Side-chain changes in a minibinder against a DUF4143 domain-containing protein

A helical surface rich in alanine offers a binder few large side chains to grip, and charged groups along its border are costly to strip of water. This is the problem posed by a site near the N-terminus of the target, a DUF4143 domain-containing protein from Clostridia.

Target sequence: MNATQAEMKVLIAAISALRTPAIPGEYDIHQQIALALQQAQVDFTHEYRLGPRRRIDFRAGRIGIEVKKGRPVTSQLLTQLRKYLESEDLDGMIVVTQRAVNLPATIYGKPVYLLSLNRLWGVALP

Starting binder, 66 residues: HPFSEYGSAAERMRLMLRFARKYPDEFERWFERMAAANAGRGADDAEIVLQLINDPEFWELIDRHQ

Computed backbone of the complex, before any changes:
Amino acid sequence: MNATQAEMKVLIAAISALRTPAIPGEYDIHQQIALALQQAQVDFTHEYRLGPRRRIDFRAGRIGIEVKKGRPVTSQLLTQLRKYLESEDLDGMIVVTQRAVNLPATIYGKPVYLLSLNRLWGVALP
Amino acid sequence: HPFSEYGSAAERMRLMLRFARKYPDEFERWFERMAAANAGRGADDAEIVLQLINDPEFWELIDRHQ
């Protein structure tokens, strides 16, 4: 794998390592992702402007991160991801969802990774 | 005692990210070794990396590259 793909896998793990409360209170997913990136000392921009009317939730290095709540319609999501990955500012994307969706492994030859948050709640410690 | 909050988990992520950026081929070898150990479990890439971050042999490798 190249450096972009390796970095993406670790960023996914950094985001996945955050524990989401079983009853979400004052946190939102955007704030939790920002905290995870800050704790990993990753340079990032929240609400990065890719161009006119194109803003992605996060850019960490050259990797875009987009949060989708609820049940995104796959075709609409793919249209949005294509618009984001047309940008020369991104070499790949992480899509953070609560529910799994089917995404292609690449768009314009740029890697796309789905991260589902439903799997990573709560660990009882002894 | 639960894990320390002074950045033990955060420090591991920071070191792993630096390692993956600097040594992507070595990271790939360890990632694929862990993925093979999880074959048939339906583990995704995030689960593989999270298991790798908790692997003592991998952390000995990370320490040697510091």

Every structure and every effect on binding described here comes from computation, and none from experiment. Each variant is made from, and compared with, the best design so far, called the template.

1. The prediction for L17E/R21T/D45N is that binding is sharply down. In the template, binder Leu17 in helix 1 lies against target Glu7, Val10 and Leu11. Binder Arg21, a turn further on, forms a salt bridge with target Glu7, and binder Asp45 in helix 3 forms another with target Lys9. The variant cannot be placed reliably on the target. Removing both ion pairs and bringing a carboxylate to a largely nonpolar patch beside target Glu7 could each do harm, but their shares cannot be separated.

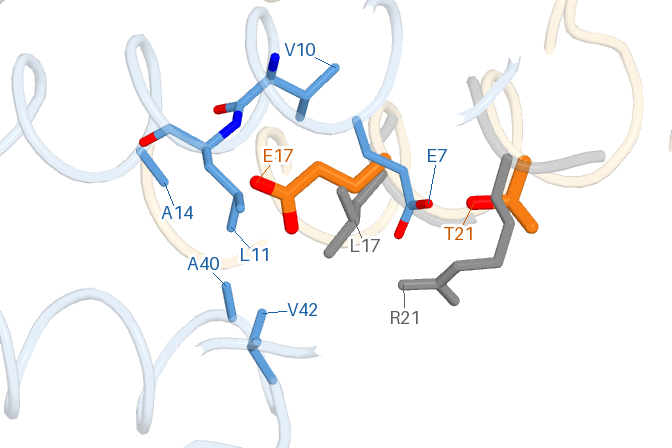
L17E and R21T laid onto the template's pose near target Glu7, Val10 and Leu11, with old side chains in gray, new ones in orange and target residues in blue. Throughout, dashed lines are the polar contacts of just the one model drawn; a bond that most other predictions lack is treated as absent in the text.

2. Carrying D44S, the binder is predicted to bind better than the template. Binder Asp44, in a loop leading into helix 3, forms a salt bridge with target Arg119, whereas serine only grazes that residue. The contacts do not explain the gain. Possibly an exposed ion pair is worth little here, and serine eases repulsion among the binder's nearby acidic residues. This variant becomes the template.

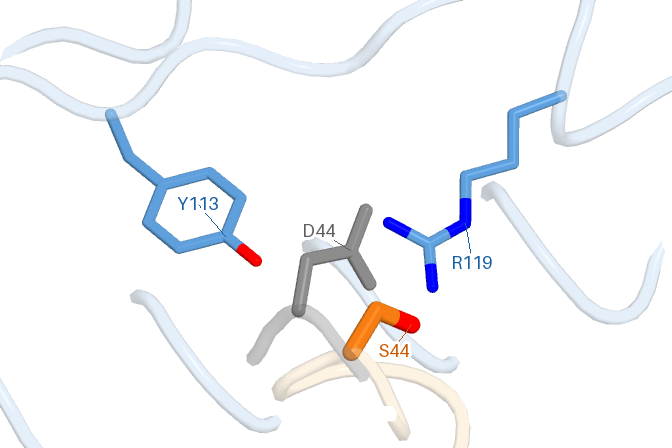
D44S with target Tyr113 and Arg119.

3. L50H has essentially no effect on predicted binding. Binder Leu50 in helix 3 rests on target Ala13, and histidine keeps that contact while adding a hydrogen bond to the alanine's backbone. The new bond may only repay the cost of taking a polar ring out of water. The template keeps leucine.

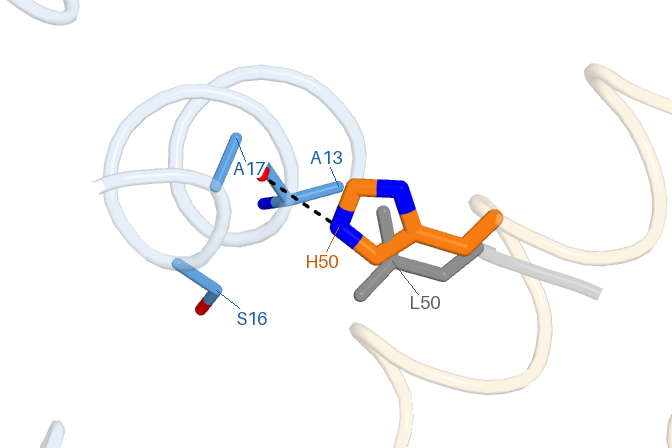
L50H with target Ala13, Ser16 and Ala17.

4. Given M13V/R14D/E28M, the variant is expected to fall far short of the template in binding. In helix 1, binder Met13 covers target Ala14 and Ala40, and binder Arg14 hydrogen-bonds to target Gln41. In helix 2, binder Glu28 hydrogen-bonds to the backbone of target Met1. No dependable complex emerges for the variant. Valine and aspartate are probably too short to reach the old partners, and methionine lacks the carboxylate, so any of the three changes could contribute.

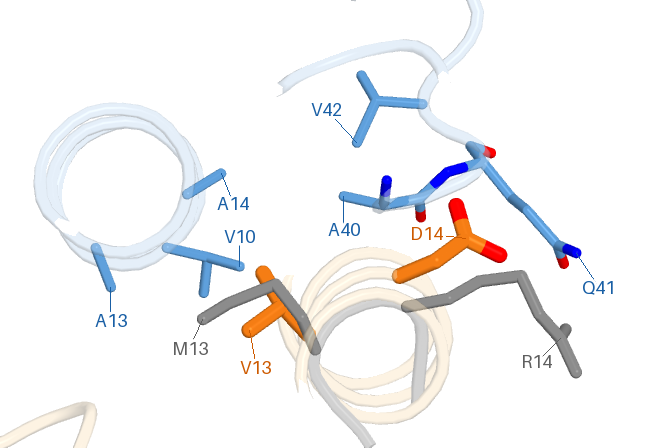
M13V and R14D with target residues including Ala14, Ala40 and Gln41.

5. Against the template, the L50V variant loses on predicted affinity. Binder Leu50 reaches target Ala13, but valine makes no lasting contact with the target. Since histidine is tolerated here, the loss more likely reflects reach than a need for leucine itself. Valine's branching close to the backbone also suits a helix less well.

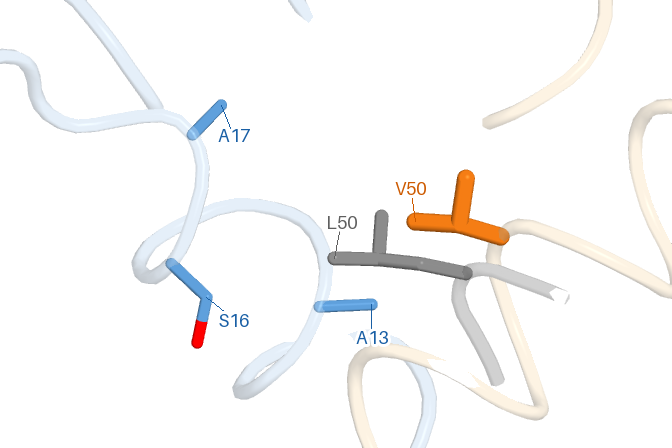
L50V with target Ala13, Ser16 and Ala17.

6. M13F/A20R/V49I is computed to be strongly affinity-reducing. In the template, binder Met13 meets target Ala14 and Ala40, binder Ala20 in helix 1 sits against target Ala6, and binder Val49 in helix 3 touches target Lys9, Val10 and Ala13. The variant has no trustworthy bound arrangement. Each change adds bulk where the chains already meet, so crowding is a plausible cause, though no single change can be blamed.

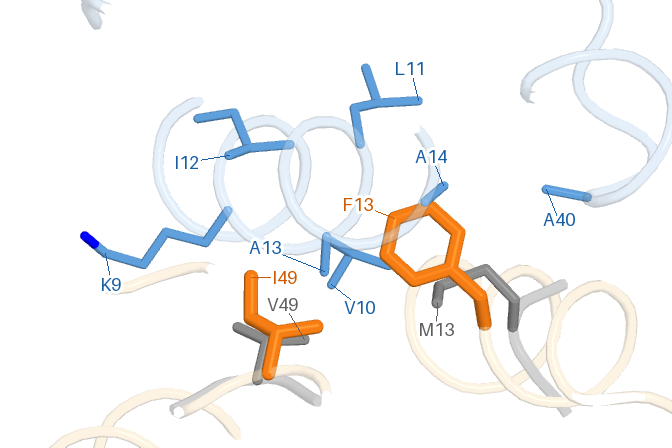
M13F and V49I laid onto the template's pose, with target residues including Lys9, Val10, Ala13, Ala14 and Ala40.

7. For M16I/L17Y/V49Y, modelled binding is down by a wide margin. Binder Met16, Leu17 and Val49 all converge on target Val10, enclosing it from helices 1 and 3. The variant's position on the target is uncertain, so its contacts are unknown. Large, hydroxyl-bearing rings may not fit a cluster of aliphatic side chains, and the part played by isoleucine is unresolved.

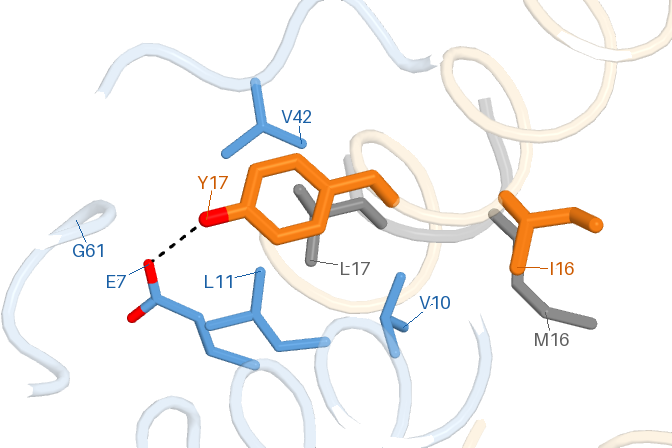
L17Y and M16I with target residues including Glu7, Val10 and Leu11.

8. With R14Y/L17Y, the binder is predicted to be severely impaired in binding relative to the template. The changes replace binder Arg14, which hydrogen-bonds to target Gln41, and binder Leu17, which fits against target Glu7, Val10 and Leu11. Again no credible complex results. L17Y is shared with variant 7, which casts suspicion on tyrosine at this position, but neither variant tests it alone.

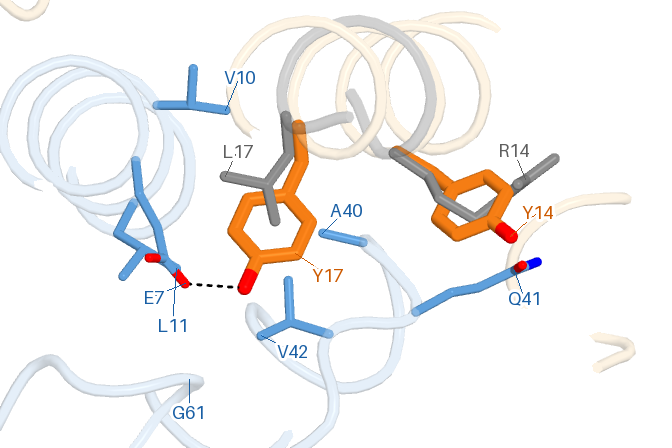
L17Y and R14Y with target residues including Glu7, Val10, Leu11 and Gln41.

9. L50R leaves computed binding about where it is. Binder Leu50 lies against target Ala13, while arginine only brushes target Ala13 and Ser16. Together with the histidine and valine results, this suggests an edge position that accepts varied chemistry if the side chain is long enough to approach the target. The change is not kept.

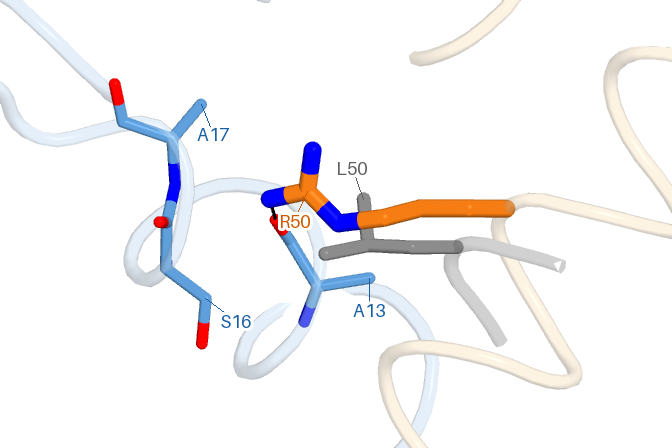
L50R with target Ala13, Ser16 and Ala17.

10. With H1N/A46K/E47D, the variant is expected to fall short of the template in binding. Binder positions 1, at the chain's start, and 47, in helix 3, have no persistent target contact before or after. Binder Ala46, also in helix 3, touches target Ile12, whereas lysine lies against target Ser16 instead. Giving up a nonpolar contact may be the cost, although aspartate's poor helix-forming tendency could also matter.

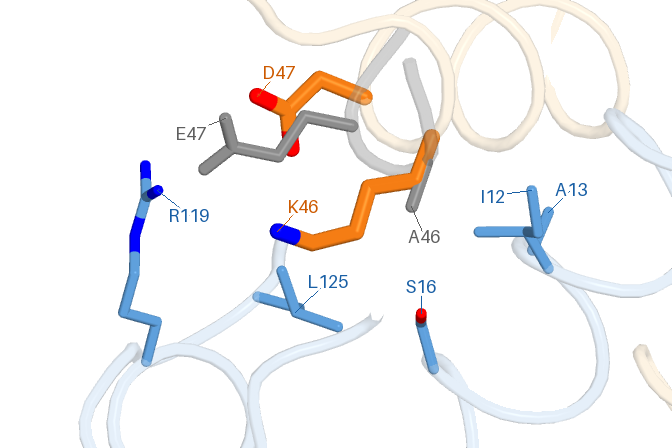
A46K and E47D with target residues including Ile12, Ala13 and Ser16.

11. The G7P variant wins over the template on predicted affinity. Binder position 7 lies in a loop ahead of helix 1, and neither glycine nor proline holds a contact with the target, so the contacts offer no explanation. Proline restricts the backbone and may help hold the binder in its bound shape. G7P joins D44S in the template.

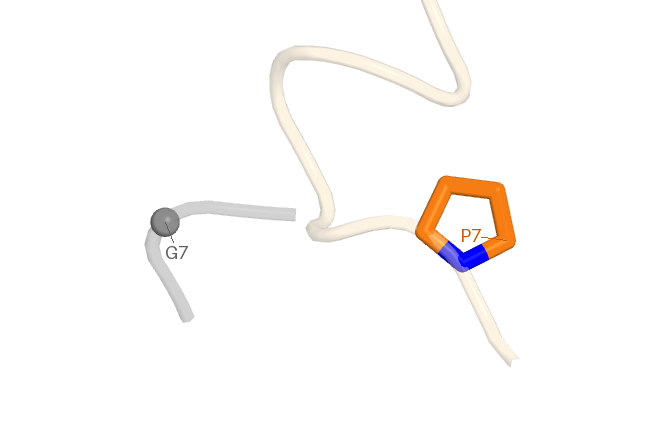
G7P, with the old binder laid onto the new pose and no target residue near enough to be drawn.

12. E28R is classed as strongly affinity-reducing in the prediction. Binder Glu28 hydrogen-bonds to the backbone of target Met1, and arginine still touches that residue but loses the bond. Other helix 2 contacts also disappear, those of binder Pro24 with target Asn2 and of binder Phe27 with target Lys9. A carboxylate can accept a hydrogen bond at the target's amino terminus, which arginine cannot, and losing that anchor appears to loosen the surrounding helix. This also fits the outcome of variant 4, which includes E28M.

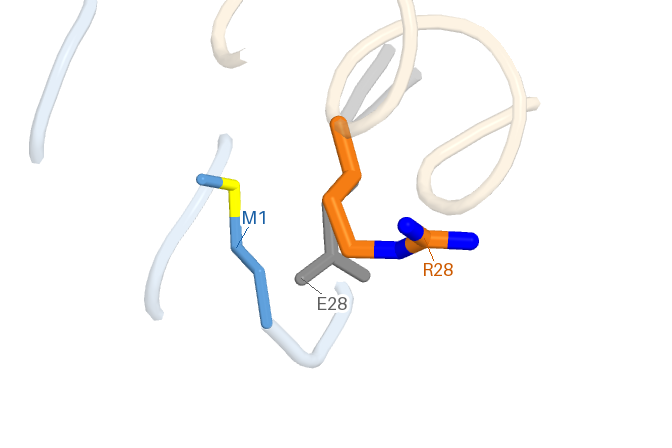
E28R with target Met1.

13. The prediction for A10V/A20R is a steep drop in binding. In helix 1, binder Ala10 sits against target Gln41 and binder Ala20 against target Ala6. The variant cannot be positioned with confidence. Alanine permits a close approach, which larger side chains may prevent. A20R also appears in variant 6, but in both cases accompanying changes could be responsible.

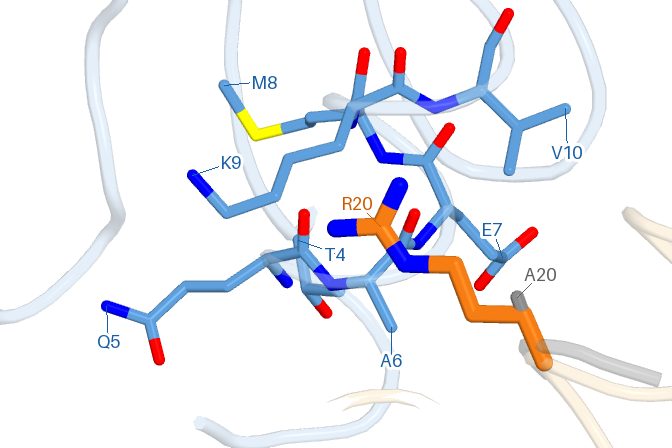
A20R laid onto the template's pose beside target Thr4 through Val10, including Ala6.

14. Carrying A10G/L15A/M16A, the binder improves on the template in modelled binding. All three changes shrink helix 1 side chains. Binder Ala10 rests on target Gln41, while glycine only skims target Gln39, Ala40 and Gln41. Binder Ala16 retains just a trace of methionine's contact with target Val10, and binder position 15 has no stable contact in either form. Lighter contacts do not explain a gain, although less bulk might let the helix settle more comfortably. The three changes enter the template together, with none individually credited.

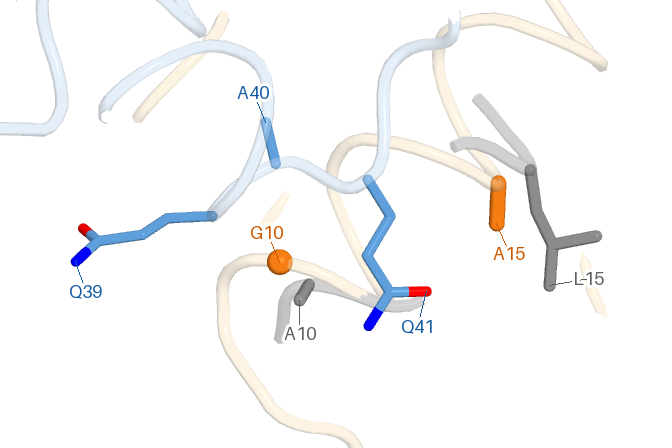
A10G and L15A with target Gln39, Ala40 and Gln41.

15. Q51S has no appreciable effect on predicted binding. Neither glutamine nor serine at this position in binder helix 3 engages the target consistently, so exchanging one neutral polar group for another probably matters little. The template keeps glutamine.

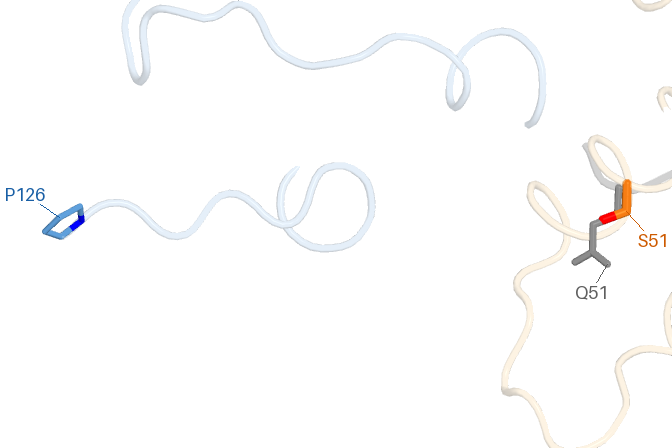
Q51S with target Pro126.

16. Given E11V/L50H, the variant is expected to surpass the template in binding. Binder position 11 in helix 1 makes only glancing contact with target Gln41, as either glutamate or valine. Binder His50 again adds a hydrogen bond to the backbone of target Ala13 while preserving leucine's contact there. Because L50H alone is neutral in variant 3, the gain may come from removing the charge at position 11, from the combination, or from histidine suiting the newer template. Both changes are carried forward.

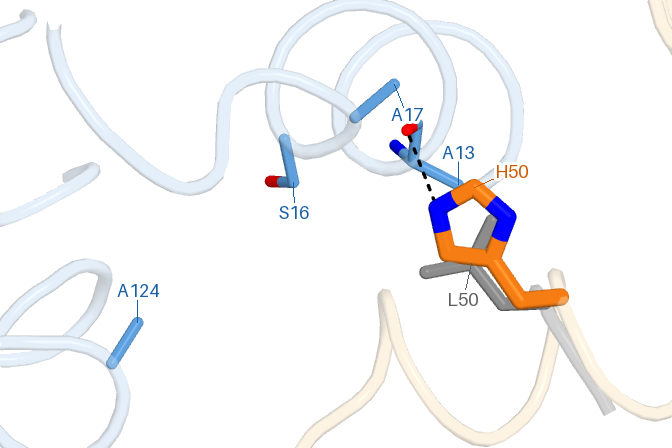
L50H with target Ala13, Ser16, Ala17 and Ala124.

17. Against the template, the V11L/L17I variant loses on computed affinity. Binder Leu11 makes fuller contact with target Gln41 than valine does. Binder Ile17 keeps leucine's contacts with target Glu7, Val10 and Leu11 but no longer reaches target Val42. Meanwhile binder Arg21 gains a hydrogen bond to target Thr4, contact with target Glu7 and a salt bridge with target Asp91. Leucine's fit at position 17 may matter more than these additions, although L17I is not tested alone. Neither change is kept.

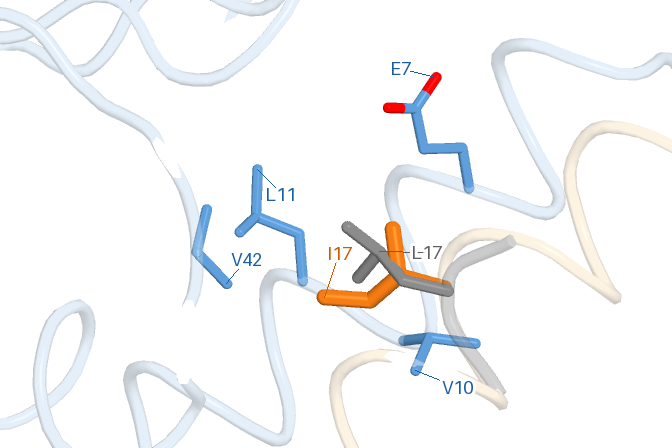
L17I with target Glu7, Val10, Leu11 and Val42.

The best design is variant 16, which carries G7P/A10G/E11V/L15A/M16A/D44S/L50H relative to the start. It is predicted to bind far better than the starting binder, and its interface is modelled with confidence.

Final sequence: HPFSEYPSAGVRMRAALRFARKYPDEFERWFERMAAANAGRGASDAEIVHQLINDPEFWELIDRHQ

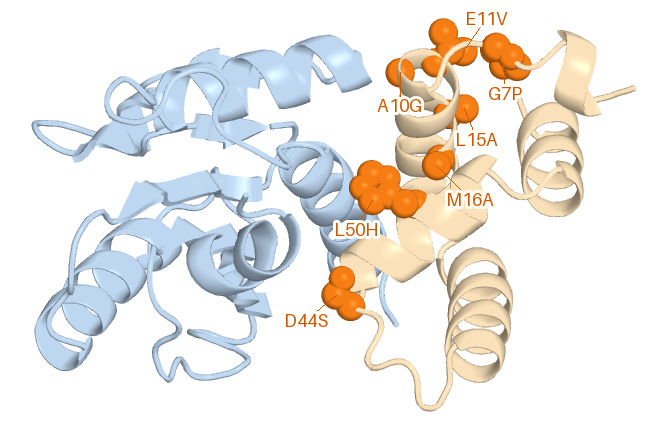
The whole final complex, with the target in pale blue, the binder in pale orange and side chains that differ from the start as orange spheres.

The predictions favor a nonpolar core around target Val10, formed by binder Met13, Leu17, Phe27 and Val49. Leucine appears best suited to position 17, where it also reaches target Leu11 and Val42. Every variant that replaces it fares worse, though always alongside other changes. Small residues flank this core, with binder Ala20 against target Ala6 and binder Ala46 against target Ala13.

Among polar contacts, the clearest preference is for binder Glu28 as a hydrogen-bond partner for the backbone of target Met1. The best design also retains binder Arg14 at target Gln41, binder Arg21 at target Glu7 and binder Asp45 at target Lys9, none of them tested singly. Salt bridges are not automatically useful, since serine is favored over aspartate at binder position 44. Binder position 50 accepts leucine, histidine or arginine, position 7 favors proline over glycine, and smaller residues at 10, 15 and 16 are favored as a set. The predictions argue against arginine at binder position 28 and valine at 50 and, less specifically, against combinations that add bulk or charge to the closely packed core.